Student: The target is a ferredoxin from Myxococcia. Where does the nanobody sit on it?

Tutor: Its CDR3 loop lies along a target strand, with further contacts on nearby helices and loops. All structures and binding changes here are computed predictions, not laboratory measurements.

Student: The target sequence is: MPEWIFYANSSDLAEGGSLCRKFEDEEIAVFRVEGNVYAIENQCPHMGAPLSEGTLEGTTVLCPWHNARFNLHVGSVTSKINCRAALIYTIREVDGVIELEWPPKRRRPRNSH

The starting nanobody, numbered sequentially rather than by an antibody scheme, is: EVQLLESGGGLVQPGGSLRLSCAASGRLLSGFDKAWFRQAPGKERELVSEIKYDGSTNYADSVKGRFTISRDNSKNTLYLQMNSLKPEDTAVYYCNARYRGSDIMIRYWGQGTLVTVSS

Computed backbone of the complex, before any changes:
């Protein structure tokens, strides 16, 4: 059964900023955009670059190595780079705490990159 | 909420100098690595200079000898002294702070300050 687990305190995540934490074998990046929190796999599906180190354009994160562009809502690639969509995690912010729904319904493919 | 606020940008002639400041509020950032990035129109954001939490510094080749990064941890402030400015230094300059802990990594960005080097 999935449950809400602690990710970070809300005070750790500023507007336009990012966090990264590891849960089991999955690194999960979290961003704040226009007050909302978004969770995406940290390993870029293209070449494994850390998305938490990428820059933001609205709700799109740019991979720091090759500027692959991923939509933070759904994980879809919005650039012409040929790779799978990034995994999106369910996350919430309640009473000054950022919480992650764990385990996710879909897991990162184990045999890719 | 943690905020980084850059100041000190403006219009300057080639060969001139500017000093950028980045005031942090909401959290003491003495344990963070800090950096200046810049983004010129139509170009990707690039690292200009970094000062790590232990005080060690790094500079992009294009600014070595002209720019000096420094900090004042007691004022929670980062600085960039920019001398011998060139038109190629024209960009929006961003303050950045990064924490690399064992359990969590944290990054903060400022909103940027415009530096224009033009006659």
């Amino acid at each position: 059964m999935p449950e809400w687990i602690f990710y970070a305190n809300s005070s750790d995540l500023a507007e336009g900023g990012s966090l990264c934490r590891k849960f089991e074998d999955e690194e999960i990046a979290v961003f704040r955009v226009e007050g909302n929190v978004y969770a995406i796999e940290n390993q870029c599906p293209h070449m494994g670059a850390p998305l938490s180190e990428g820059t933001l354009e609205g709700t799109t994160v740019l991979c720091p190595w090759h500027n692959a562009r991923f939509n933070l809502h759904v994980g879809s690639v919005t650039s012409k780079i040929n790779c799978r969509a990034a995994l999106i995690y369910t996350i919430r912010e309640v009473d000054g705490v950022i919480e992650l729904e764990w385990p996710p319904k879909r897991r990162r493919p184990r045999n890719s990159h | 909420e943690v905020q980084l606020l850059e100041s000190g940008g403006g219009l300057v002639q080639p060969g001139g100098s500017l000093r950028l400041s980045c005031a942090a509020s909401g959290r003491l950032l003495s344990g963070f690595d800090k950096a200046w990035f810049r983004q010129a129109p139509g170009k990707e954001r690039e690292l200009v200079s970094e000062i790590k939490y232990d005080g060690s510094t790094n500079y992009a080749d294009s600014v070595k000898g002209r720019f000096t990064i420094s900090r004042d941890n007691s004022k929670n402030t980062l600085y960039l002294q920019m001398n011998s400015l060139k038109p190629e230094d024209t960009a929006v300059y961003y303050c950045n702070a990064r924490y690399r802990g064992s359990d969590i990594m944290i990054r903060y960005w400022g909103q940027g300050t415009l530096v224009t080097v033009s006659s």

What does the nanobody swap R27S do?

Tutor: Predicted affinity decreases sharply. R27 in CDR1 forms a salt bridge with target D12, and with serine there is no reliable pose. A short, neutral side chain probably cannot replace that charge pairing.

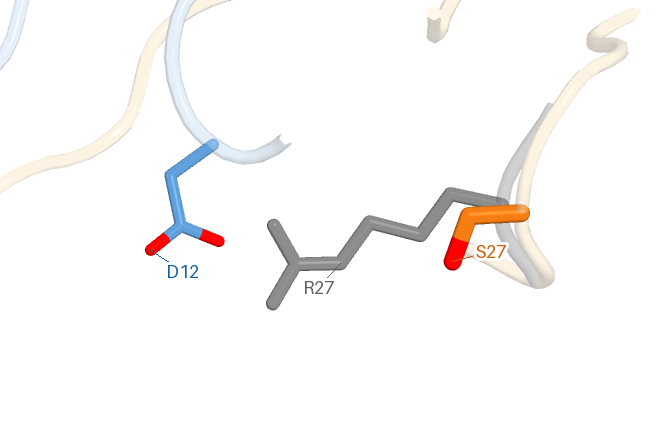
R27S overlaid on the parent pose near target D12, with the old side chain gray, the new one orange and target residues blue. Only one of the repeated predictions is pictured each time, with dashes for its possible hydrogen bonds; some don't hold up in repeat predictions, and the text doesn't count them.

Student: And Y108I?

Tutor: It is predicted to be strongly deleterious. Y108 in CDR3 hydrogen-bonds to the backbone of target D12 and rests against D12 and A14. Isoleucine lacks both ring and hydroxyl, which may explain why the binder's placement becomes uncertain.

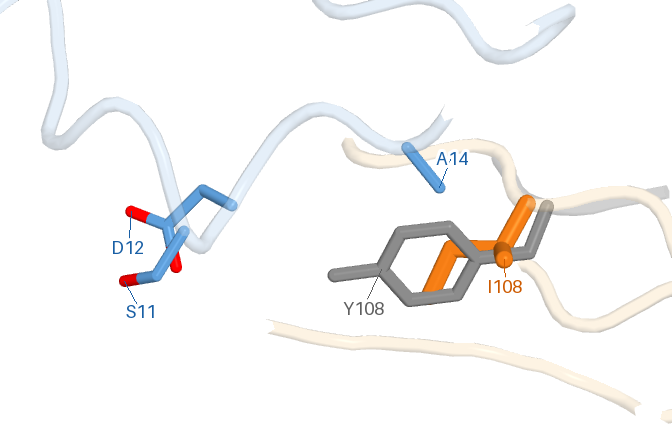
Y108I beside target S11, D12 and A14.

Student: What about D103N/Y108F?

Tutor: Predicted affinity decreases greatly, leaving no dependable pose. Phenylalanine drops the tyrosine hydroxyl, while asparagine neutralizes binder D103, whose backbone hydrogen-bonds to target R21. Either swap could be responsible.

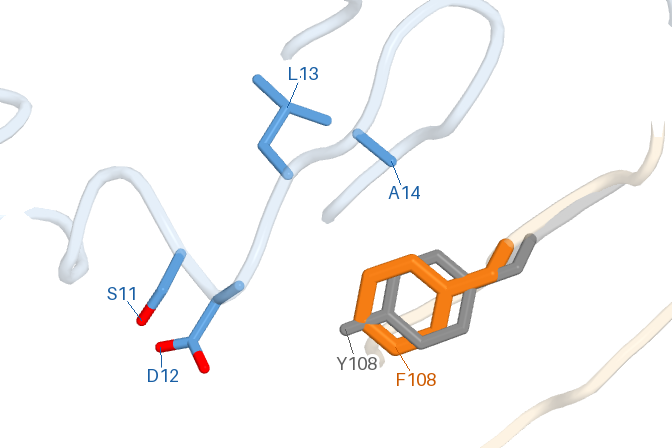
Y108F with target S11, D12, L13 and A14.

Student: How does S102P/M105Q fare?

Tutor: Predicted affinity increases, and this design becomes the parent sequence. In CDR3, Q105 keeps the backbone hydrogen bond with target C20 but loses methionine's packing there, and binder R107 loses its bond to the target S52 backbone. Position 102 has no consistent contact before or after. The contacts don't explain the gain; proline might stiffen the loop, but neither swap is tested alone.

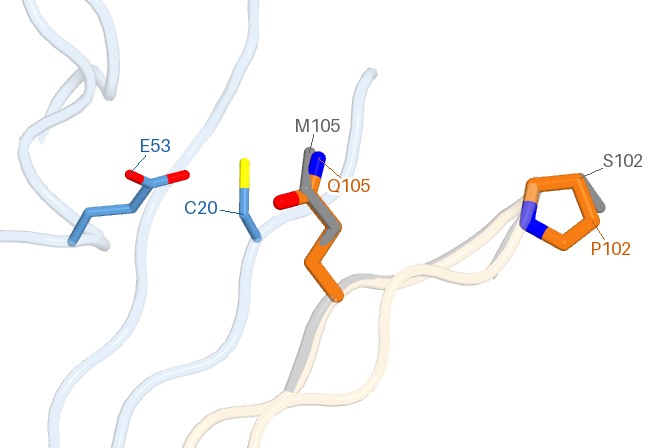
S102P/M105Q with target C20 and E53.

Student: What happens with R27T/Y108R?

Tutor: The pair is predicted to be highly deleterious. Both original residues engage target D12, and without them no clear pose emerges. Arginine at 108 apparently cannot make up for what is removed.

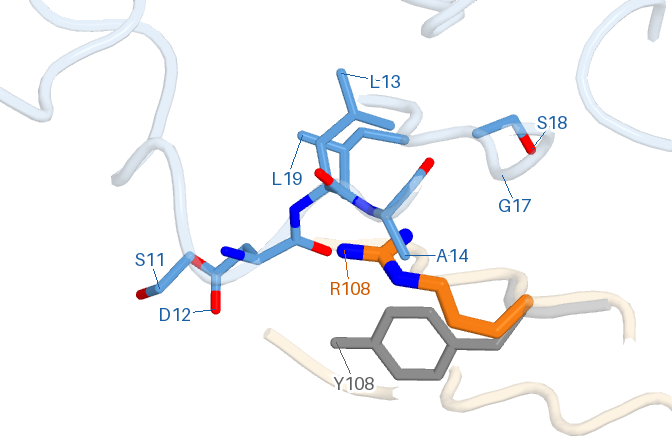
Y108R overlaid on the parent pose near target residues including D12, A14 and L19.

Student: And D33N, in CDR1?

Tutor: Predicted affinity decreases. Neither residue touches the target consistently, though binder R107 trades its hydrogen bond to the target E53 backbone for a salt bridge with E53. The effect may be indirect.

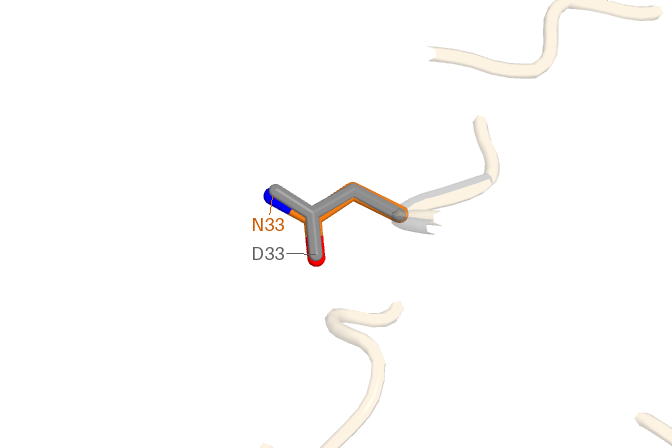
D33N, with no target residue close enough to draw.

Student: What does Q105L do?

Tutor: It is predicted to be deleterious. Leucine keeps the backbone bond with target C20 and adds packing against it, so the contacts don't account for the loss. A polar side chain may suit this position better.

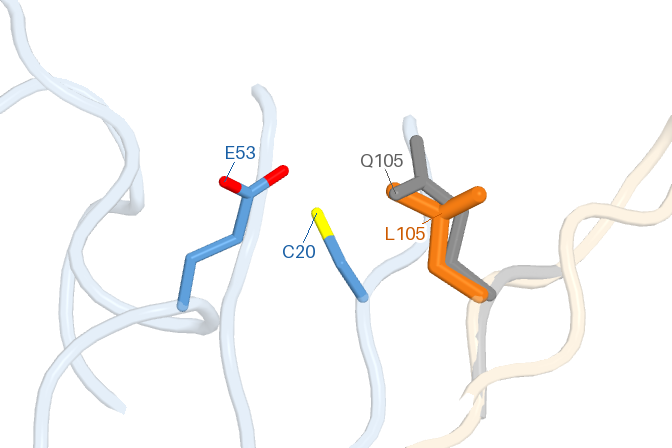
Q105L with target C20 and E53.

Student: How about R107K?

Tutor: Predicted affinity decreases steeply. Like arginine, lysine pairs its backbone with target S18, hydrogen-bonds to the E53 backbone and lies against E53; it even adds a bond to the S52 backbone. The contacts leave the drop unexplained, though arginine's broad, flat guanidinium group may fit better here.

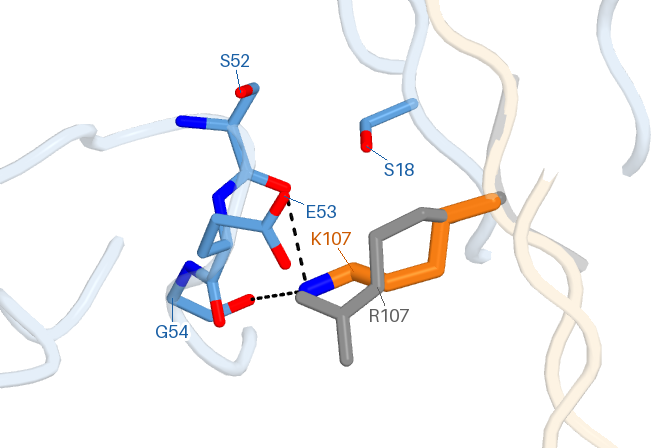
R107K among target S18, S52, E53 and G54.

Student: And I106L?

Tutor: This swap is predicted to be strongly deleterious. I106 nestles against target D12 and L19, whereas the leucine design has no settled pose. Isoleucine branches nearer the backbone and favors extended strands, so shape probably matters here.

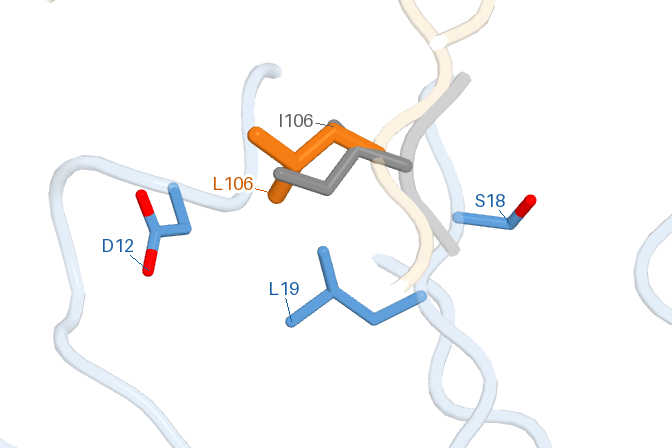
I106L overlaid on the parent pose beside target D12, S18 and L19.

Student: What comes of R98A?

Tutor: It is predicted to be beneficial and joins S102P/M105Q in the parent sequence. R98 in CDR3 only grazes target E53, and alanine makes no lasting contact. Binder Q105 gains packing against target C20, while R107 loses its bond to the target E53 backbone and Y108 its packing against target D12. Removing a bulky, little-used side chain may let the loop settle.

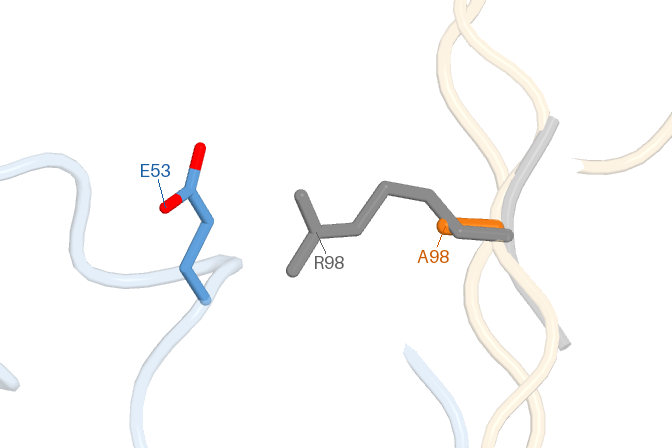
R98A near target E53.

Student: What about R100Y/D103R?

Tutor: Predicted affinity decreases sharply, with no reliable pose. Tyrosine cannot keep the salt bridge from binder R100 to target E53, and arginine at 103 brings positive charge near target R21. Either could hurt.

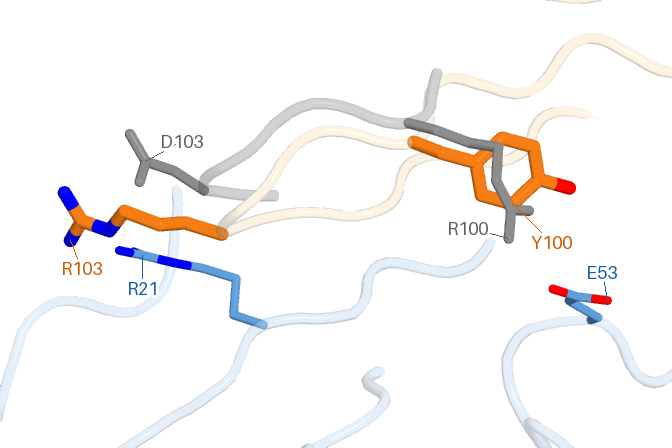
R100Y/D103R overlaid on the parent pose with target R21 and E53.

Student: And R27Y/D103Y?

Tutor: Together they are predicted to be severely deleterious, and the binder's position becomes uncertain. The charge pairing with target D12 is removed, and a bulky ring replaces the aspartate by target R21. Given R27S, losing the arginine might suffice.

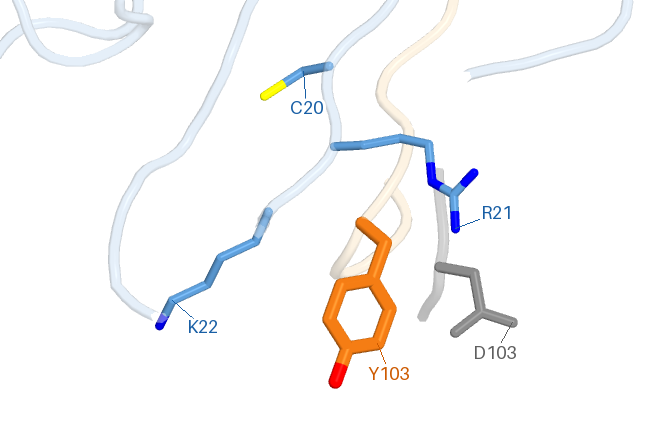
D103Y overlaid on the parent pose near target C20, R21 and K22.

Student: How does K34L/A98R do?

Tutor: Predicted affinity decreases. Position 34 in CDR1 has no stable contact either way. The restored R98 brushes target E53, the contact shifts seen with R98A reverse, and binder E1 loses its hydrogen bond to the target E15 backbone. The reversion plausibly contributes, but K34L may too.

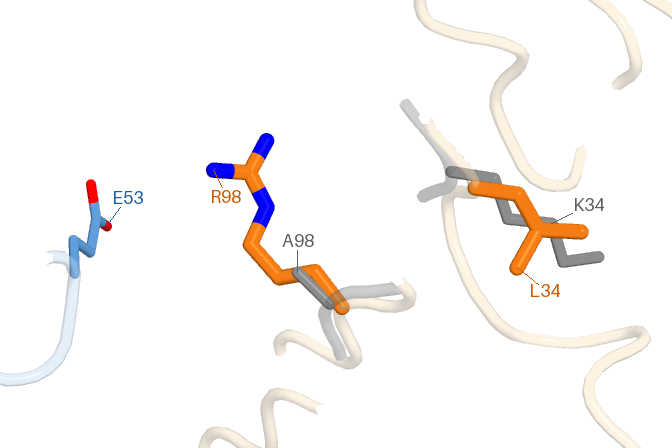
K34L/A98R with target E53.

Student: What does I104L do?

Tutor: It is predicted to be about neutral, so the parent sequence keeps I104. Leucine preserves the packing against target L19 and R21 and also reaches A8. Binder Y108 regains packing against target D12, while framework E44 loses it against target N67. This patch seems to accept either hydrophobic shape.

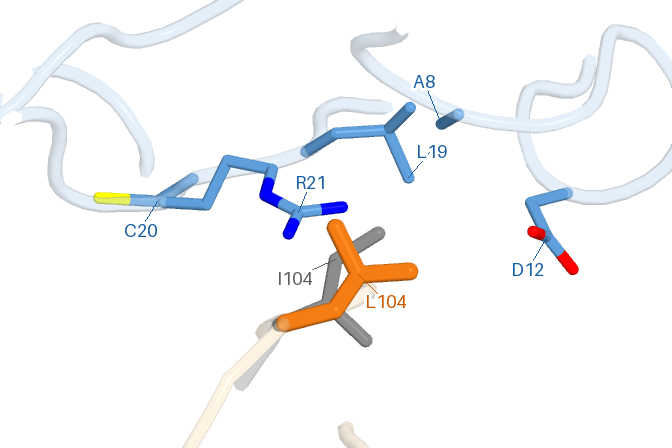
I104L among target A8, D12, L19, C20 and R21.

Student: And I104K?

Tutor: Predicted affinity decreases greatly, and no convincing pose remains. Where isoleucine covers target L19 and R21, lysine would probably put a positive charge against a hydrophobic side chain and near another positive charge.

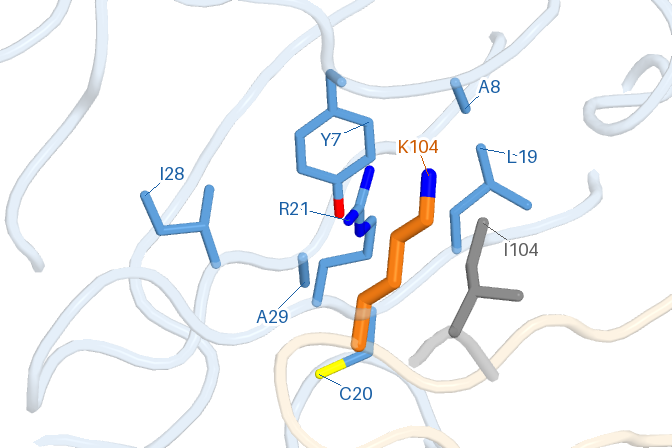
I104K overlaid on the parent pose near target residues including A8, L19 and R21.

Student: What about D103Y/Y108W?

Tutor: This design is predicted to be strongly deleterious and lacks a dependable pose. Tryptophan may fit poorly where Y108 meets target A14 and the D12 backbone, or tyrosine at 103 may disturb the backbone bond to target R21. Their effects can't be separated.

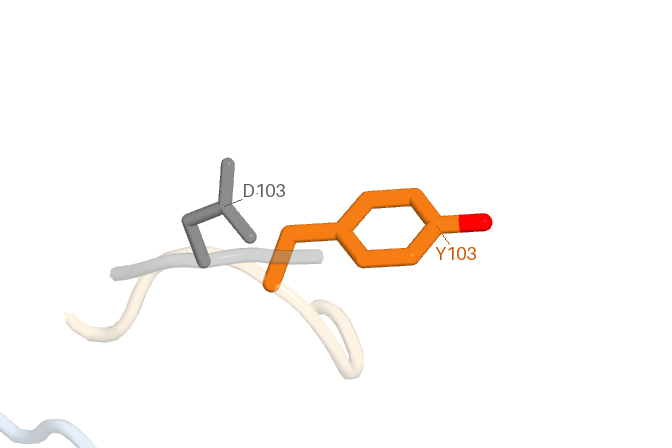
D103Y, with no target residue near enough to show.

Student: Which design is best overall?

Tutor: R98A/S102P/M105Q, whose predicted affinity increases greatly over the start and whose interface is modelled with confidence. Its sequence is: EVQLLESGGGLVQPGGSLRLSCAASGRLLSGFDKAWFRQAPGKERELVSEIKYDGSTNYADSVKGRFTISRDNSKNTLYLQMNSLKPEDTAVYYCNAAYRGPDIQIRYWGQGTLVTVSS

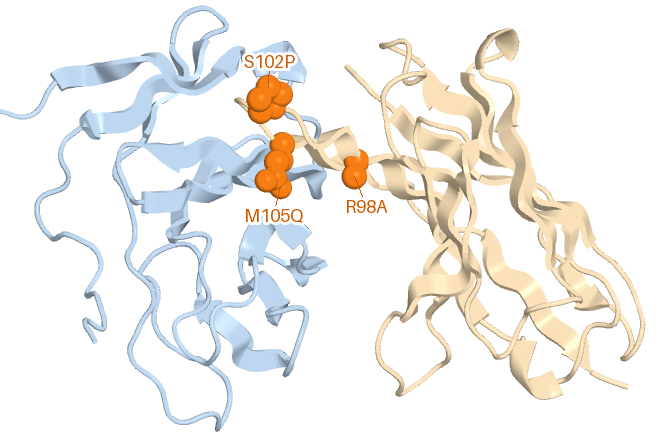
The final complex, with the target pale blue, the binder pale orange and the side chains that differ from the start as orange spheres.

Student: So what does this target want from a binder?

Tutor: The predictions favor a CDR3 that pairs its backbone with target C20 and S18 through positions 105 and 107. Along that stretch, they prefer isoleucine or leucine at 104 and isoleucine at 106 against target L19, glutamine over leucine at 105, arginine at 107 by target E53, and tyrosine at 108 by target D12 and A14. They also favor R27 for its salt bridge with target D12, and alanine over arginine at 98. Binder R100, P102 and D103 belong to the favored design, though the evidence for each comes only from paired swaps.

The predictions argue against removing the charge at 27, adding a positive one at 104, or assuming that similar residues are interchangeable: both I106L and R107K carry large predicted costs.